A minibinder against a bacterial SRPBCC family protein

The target is a bacterial protein of the SRPBCC family.

Target sequence: MKFSKEITINAPAEKVWDILAHKFTEVGSWARSIPHSVVNNEAQKVNNSPVGGRVCETSIGHISEEFIDYNEEGMTFSFKGVITSIMFSNVISTNTVEVIDENTSKVTVTPSIDLKVLGLLMYPLIRMSLSKTINEVLIDLKYFAENDRPSPEKLATQNNI

The starting binder has 63 residues: MKYKKYSEEELKKINEGLDKIIEEKPGGVTDFDAAFLKKLQDEFSDDNDEFYSIKARLTEYLN

Predicted complex (target, then binder):
């Protein structure tokens, strides 16, 4: 299963890249689906990435997300989700920031997930749930980058930090 | 073609079967899997469409 979601953000690409990449471990401060996040000191850096990975506290547990590719100049990276599941394997997300103009950028998120037999049975539900989660992250990123504060929806989740 | 609507009794049995899978974790279901299935149940809880047929097949496969 592989698809892309994108959003146009009224902020400079370098600002958006700073939020996504340089502050990779701070995703819990702005994304509604991630109440808390911290650096994963066990994960190895890749191609001079700022960290090796992060651990995200989510409604489905804590998930280690570890870089497998990083390109500062291209403003793109990929990470793997480290999970144990009978539904999923090889969970990868690729994130790219593109310059549109001096004050406008485009962010694209591309998940790639191998589905086991049970995951294939659940495919329509998994696809819809993942799509919703990615769209919410992109909406919260846009709000955060444009307003320098978390979205009202993020604040409503009562962030513990 | 749309799927046939389930009765309220059928929906109750399907949801009870999914609740049992989440609680008992049969067939190698991990804590991650159970949490994810619970998330899906909450997201689609009032849906009378094809998603109940998927949930029913899941409960047959694992129970």

The site on the target combines loop residues, chiefly Ile60 and the stretch from Ile83 to Phe88, with a largely hydrophobic helical surface from Leu118 to Thr133. The binder meets the target loops with a loop of its own and its second helix, and covers the helical surface with its second and third helices.

All structures and changes in binding described here are computed, not measured. Each mutant is made from, and compared with, the best design so far, called the template.

1. F32W/F36M changes two aromatics in the binder's second helix. Phe32 lies against target Ile60, Ile83, Ser85 and Phe88, and Phe36 against Ile60, Met87, Phe88 and Ile126. The pair is predicted to diminish binding. Trp32 reaches Ile63 but leaves Ser85 and Phe88, while Met36 keeps only Met87 and Phe88. A bulkier ring and a flexible chain probably fit this hydrophobic patch less well, though their effects cannot be separated.

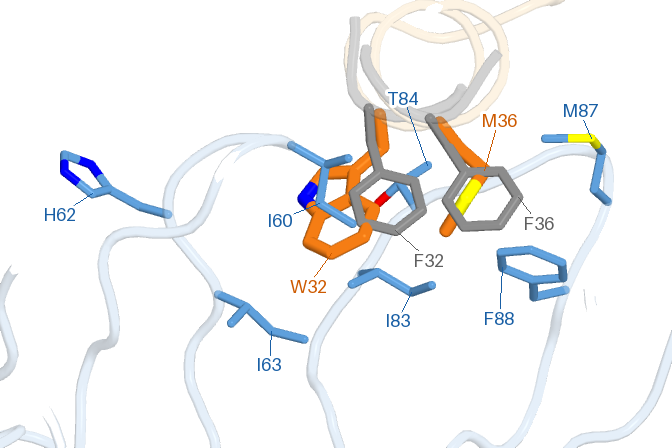
F32W/F36M near target Ile60, Ile63, Ile83, Met87 and Phe88, with old side chains gray, new ones orange and target residues blue. In every panel, a dashed line is a polar contact in that particular model; a bond that most other predictions lack is treated as absent in the text.

2. D33N/R57Y alters both contacting helices. Binder Asp33 hydrogen-bonds to target Ser85 and the Ile86 backbone and touches Met87, while Arg57 rests on target Leu121. By the model, this mutant is far less likely to bind. It cannot be placed reliably on the target, and this result alone does not say which substitution is responsible.

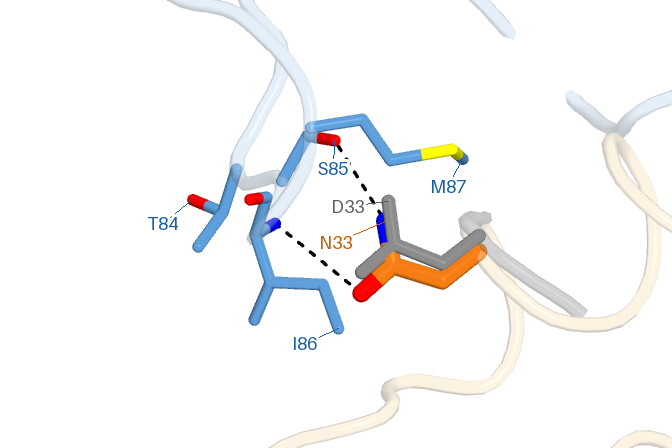
The D33N substitution, with target Thr84, Ser85, Ile86 and Met87.

3. D33Y puts an aromatic ring in place of the aspartate that bonds to target Ser85 and Ile86. Predicted binding falls sharply. No dependable pose emerges, plausibly because tyrosine is too large to reproduce a short carboxylate's bonds to the loop.

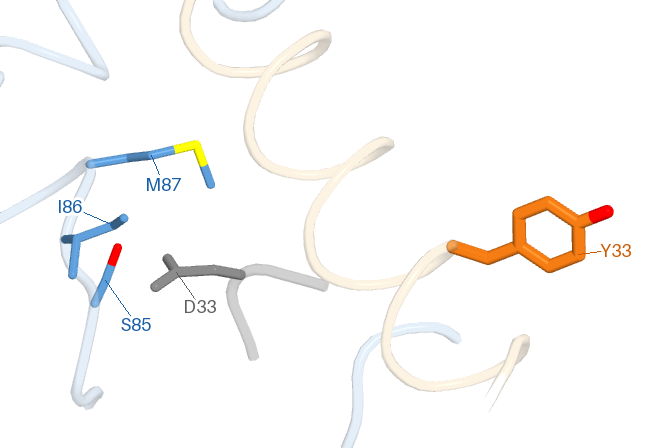
D33Y laid onto the template's pose, beside target Ser85, Ile86 and Met87.

4. D33E keeps the charge facing target Ser85 and Ile86 but lengthens the side chain by a methylene. The model finds it much less likely to bind, and the docking is again uncertain. Charge alone seems insufficient, and the carboxylate probably has to sit at the right distance.

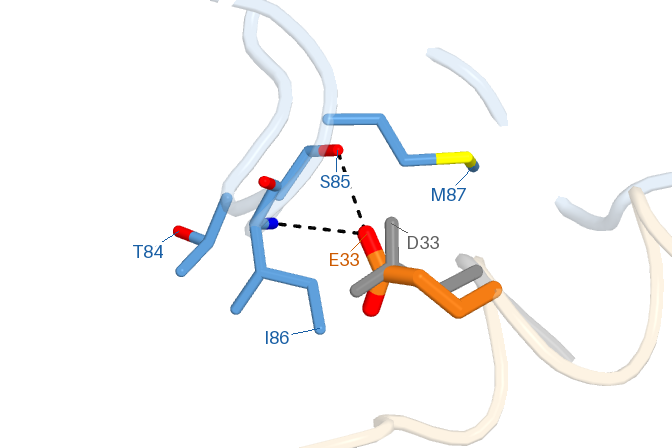
D33E beside target residues Thr84 to Met87.

5. L58I moves the branch point of a third-helix side chain that touches target Leu118 and Met122. Predicted binding is essentially unchanged, so the template stays. Ile58 retains both partners, suggesting some freedom of shape here. Binder Lys39 loses its hydrogen bond to target Ser129, and Ile54 its contact with Met122, at no evident cost.

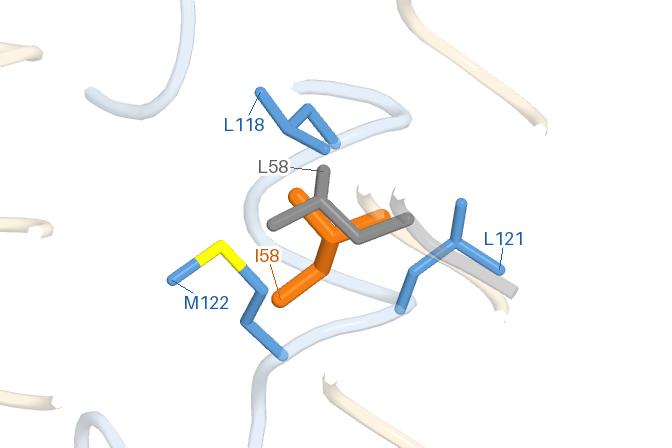
L58I with target Leu118, Leu121 and Met122.

6. L58E introduces a charge at the same position, opposite target Leu118 and Met122. This is predicted to diminish binding. Glu58 makes no lasting contact and the binder shifts, with Phe51, Ile54 and Tyr61 parting from target Leu125, Met122 and Leu118, respectively. A carboxylate is probably too costly to bury against this greasy surface.

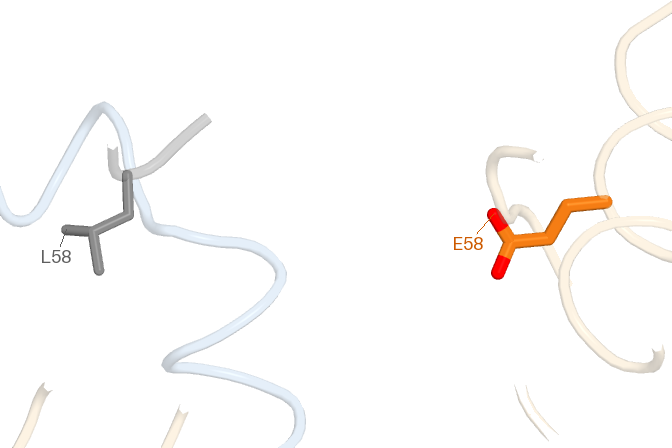
L58E, with the old binder laid onto the mutant's pose.

7. T30L replaces a threonine in the binder's loop that touches target Thr84 and hydrogen-bonds to its backbone. The mutant is less likely to bind, by the model, and its position on the target is uncertain. Leucine has no hydroxyl, so a lost hydrogen bond is a reasonable explanation.

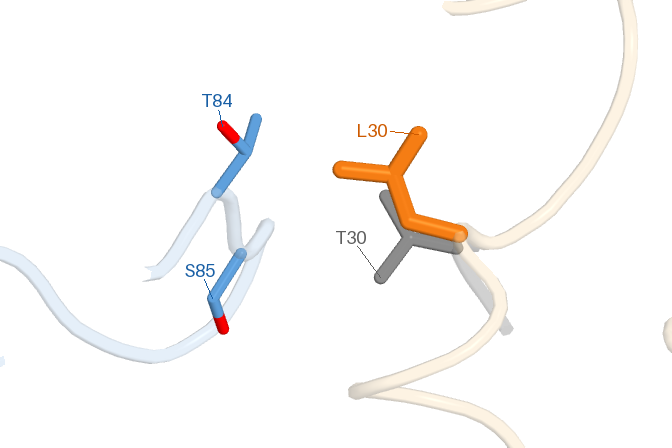
T30L next to target Thr84 and Ser85.

8. D33N, now alone, turns the carboxylate that bonds to target Ser85 and Ile86 into an amide of nearly the same size. It is predicted to diminish binding greatly, leaving no trustworthy pose. It could therefore account for mutant 2 by itself, and the effect of R57Y remains unknown. Taken with the tyrosine and glutamate, it suggests that the loop needs both aspartate's short reach and its charged, hydrogen-bond-accepting oxygens.

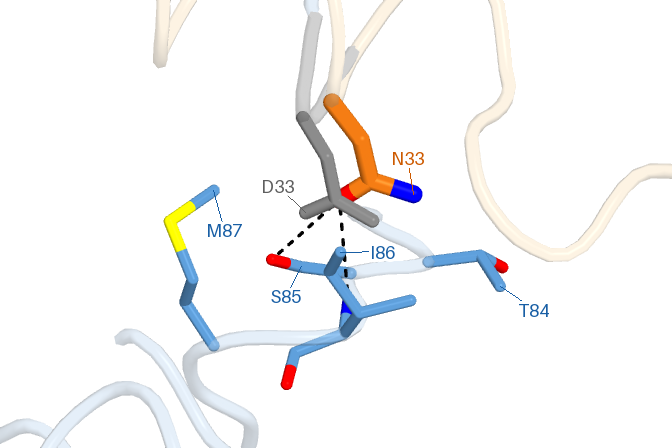
D33N with target Thr84, Ser85, Ile86 and Met87.

9. F36Y/E43K adds a hydroxyl to the binder ring lying against target Ile60, Met87, Phe88 and Ile126, and reverses the charge of Glu43, which hydrogen-bonds to target Ser129. The model rates this mutant less likely to bind. Tyr36 keeps the ring's partners, but Lys43 does not engage the target, and binder Lys39 loses its bond to Thr133. The missing polar contacts may be the cause, although a poorly accommodated hydroxyl could contribute.

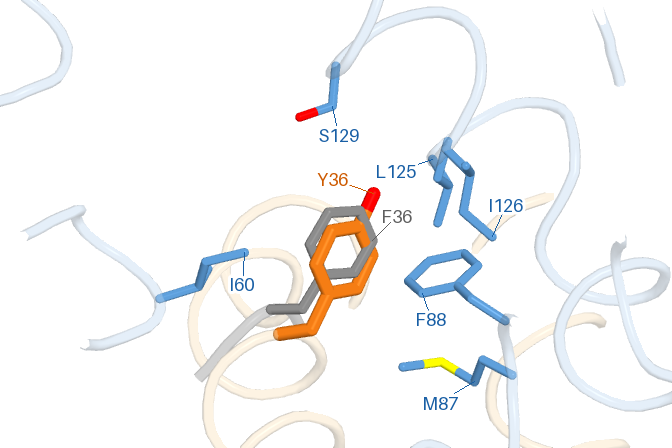
The F36Y substitution among target Ile60, Met87, Phe88, Leu125, Ile126 and Ser129.

10. L58T puts a smaller, partly polar residue where leucine meets target Leu118 and Met122. The mutant is about as likely to bind as the template, by the model, and is not carried forward. Thr58 still touches both residues, perhaps through its methyl group. The position seems to accept modest polarity, though not glutamate's charge.

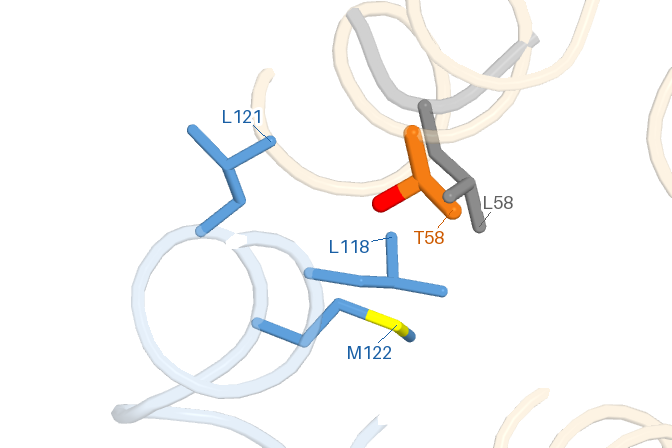
L58T facing target Leu118, Leu121 and Met122.

11. L40A trims a second-helix leucine that rests on target Leu125. Predicted binding declines. Ala40 still touches Leu125 but presumably covers less of it, and a new salt bridge between binder Glu43 and target Lys132 does not make up the difference.

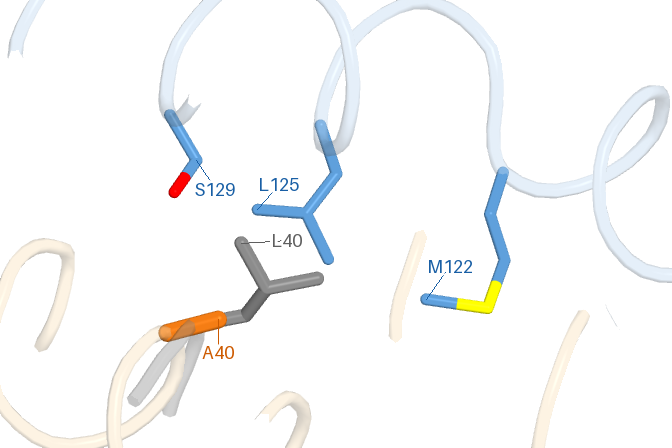
L40A with target Met122, Leu125 and Ser129.

12. L11K changes a residue in the binder's first helix that makes no sustained contact with the target. It is predicted to boost binding, and the mutant becomes the template. Lys11 also stays clear of the target, so contacts do not explain the gain. Lysine may simply suit this part of the binder's surface better.

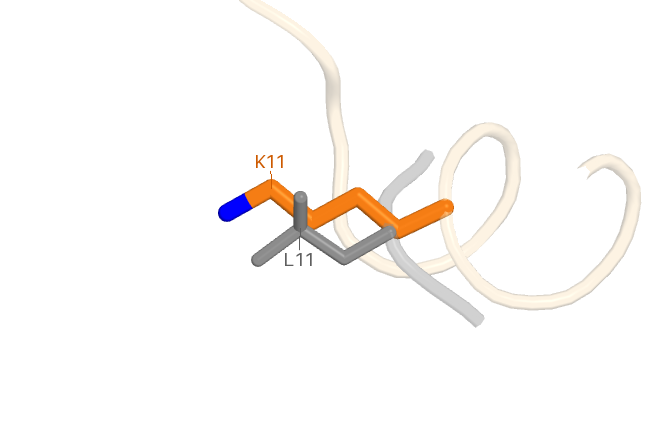
L11K, with no target residue close enough to draw.

13. I54L swaps isomers in the third helix, where isoleucine sits among target Met122, Pro124 and Leu125. By the model, the mutant is less likely to bind. Leu54 keeps Pro124 and Leu125 but loses Met122, suggesting that isoleucine's shape fits this spot better.

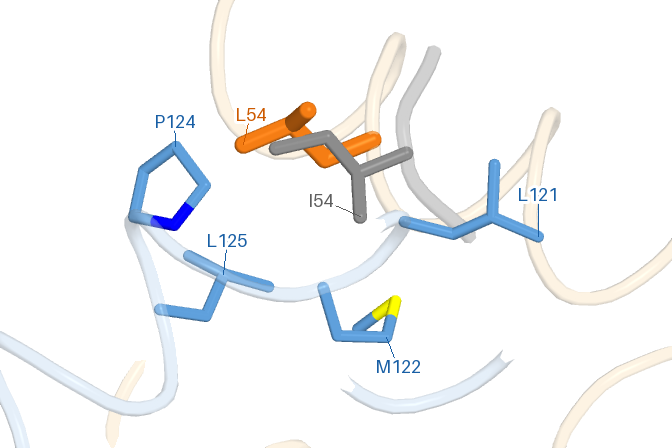
I54L among target Leu121, Met122, Pro124 and Leu125.

14. S53N alters the neighboring binder residue, a serine with no regular partner on the target. The model makes this mutant more likely to bind, and it becomes the template, retaining L11K. Asn53 acquires no partner either, so the interface offers no explanation.

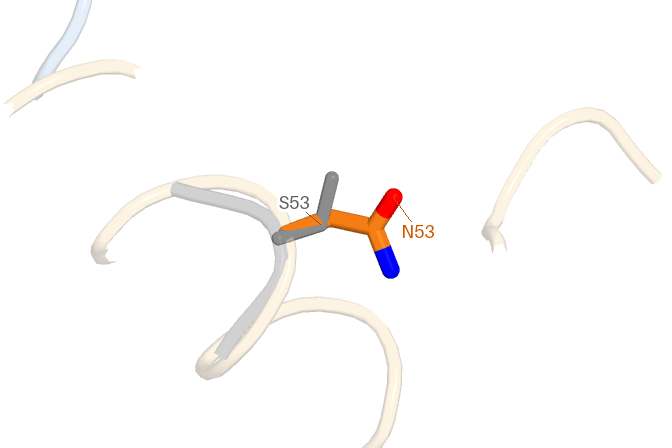
S53N, with no target residue within drawing range.

15. I54L returns on the template that now carries Asn53, again replacing the isoleucine against target Met122, Pro124 and Leu125. As before, it is predicted to diminish binding. The Met122 contact is lost once more, so the preference appears to hold with either neighbor.

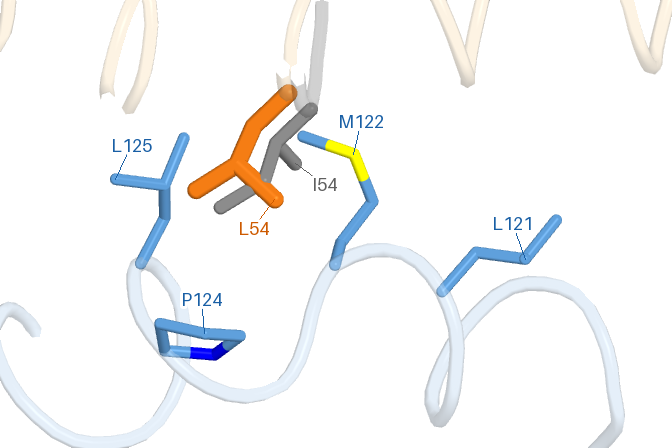
I54L in the Asn53 background, with target Leu121, Met122, Pro124 and Leu125.

16. T30G removes the binder side chain that touches target Thr84, at the position bonded to its backbone. The predicted loss of binding is large. Gly30 holds no contact with the target. Both leucine and glycine lack threonine's hydroxyl, which points to the hydrogen bond, and glycine may also loosen the binder's loop.

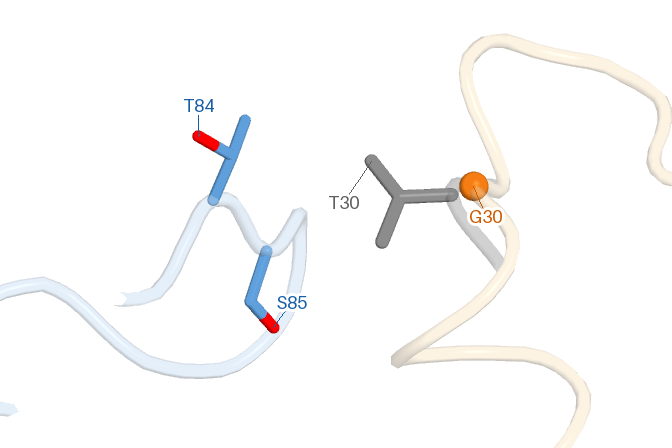
T30G beside target Thr84 and Ser85.

17. F32I/E43S shrinks two second-helix residues. In this template Phe32 contacts target Ile60, Ile63, Ile83, Ser85 and Phe88, and Glu43 bonds to Ser129. The mutant is far less likely to bind, by the model, which finds no reliable placement for it. Isoleucine may underfill the ring's space and serine may fall short of Ser129, but neither is tested alone.

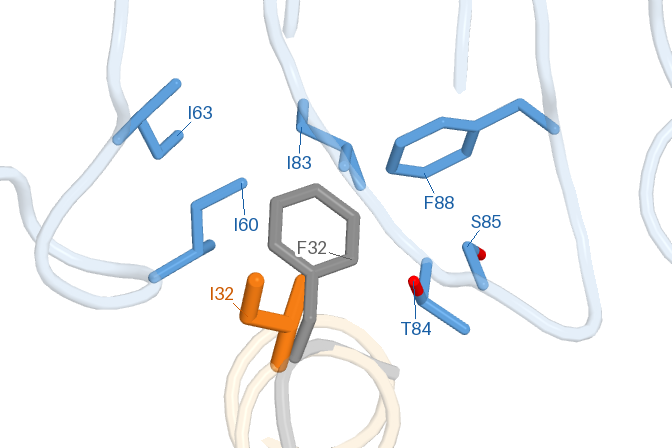
The F32I substitution, with target Ile60, Ile63, Ile83, Ser85 and Phe88.

18. G17A/K55A places alanines in the binder's first and third helices, at positions that do not normally touch the target. Together they are predicted to boost binding, and both enter the template. The alanines stay off the target, but the third helix's contacts rearrange. Binder Glu50 gains target Pro124, and Ile54 and Arg57 gain Leu121, while Phe51 leaves Met128 and Tyr61 leaves Val117 and Leu121. Alanine favors helices, especially relative to glycine, so a steadier fold is plausible, though neither substitution can be credited separately.

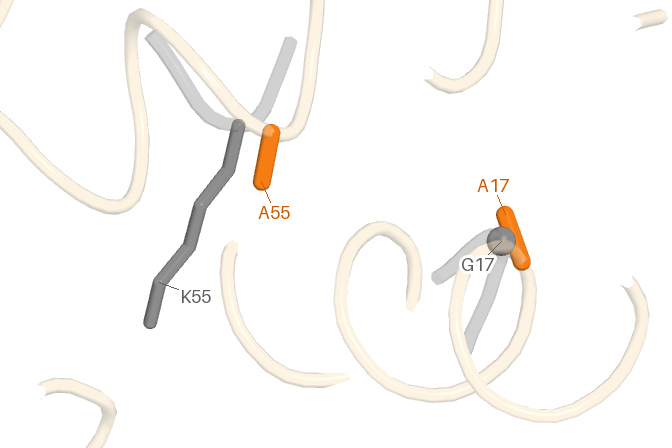
G17A/K55A, with no target residue near enough to show.

19. I54V removes a methylene from the isoleucine that now touches target Leu121, Met122, Pro124 and Leu125. Predicted binding drops, and the template stands. Val54 keeps Met122 and Leu125 but loses Leu121 and Pro124. With the leucine results, this suggests that both isoleucine's branching and its length are needed to span the patch.

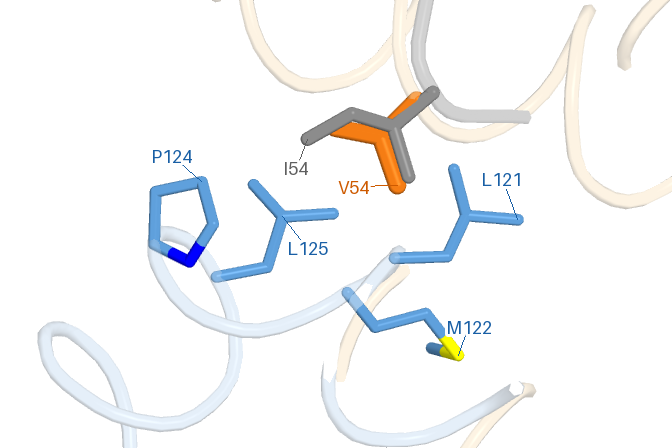
I54V among target Leu121, Met122, Pro124 and Leu125.

The best design is mutant 18, which carries L11K/G17A/S53N/K55A. By the model, it is far more likely to bind than the starting design, and its interface is predicted with confidence.

Final sequence: MKYKKYSEEEKKKINEALDKIIEEKPGGVTDFDAAFLKKLQDEFSDDNDEFYNIAARLTEYLN

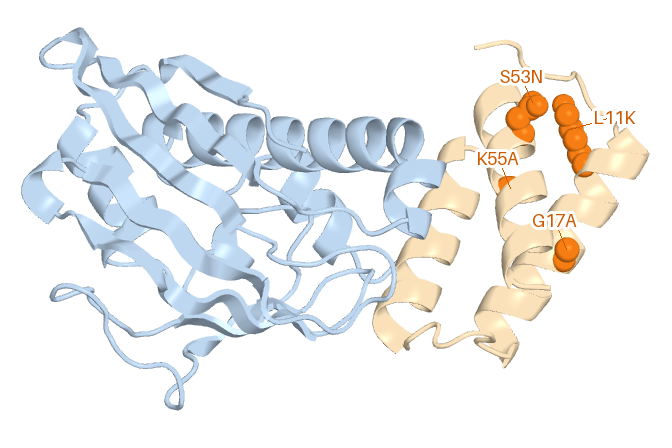
The final complex, with the target pale blue, the binder pale orange and side chains that differ from the start as orange spheres.

Against the target's Thr84 to Met87 loop, the predictions favor precise polar anchors: binder Asp33 for Ser85 and the Ile86 backbone, and Thr30 for the Thr84 backbone. Even asparagine or glutamate in place of Asp33 is heavily disfavored. Beside these anchors, the predictions favor keeping binder Phe32 and Phe36 on the hydrophobic patch around target Ile60 and Phe88, and Glu43 near Ser129, although that evidence comes only from double mutants.

On the target's helical surface, the predictions favor well-fitted aliphatic side chains. Binder position 40 does better with leucine than alanine over Leu125, and position 54 prefers isoleucine to leucine or valine across Leu121, Met122, Pro124 and Leu125. Position 58 accepts leucine, isoleucine or threonine against Leu118 and Met122, but glutamate should be avoided. Every predicted gain comes from positions that do not touch the target, so the favored approach is to preserve these contacting side chains and refine the helices that carry and support them.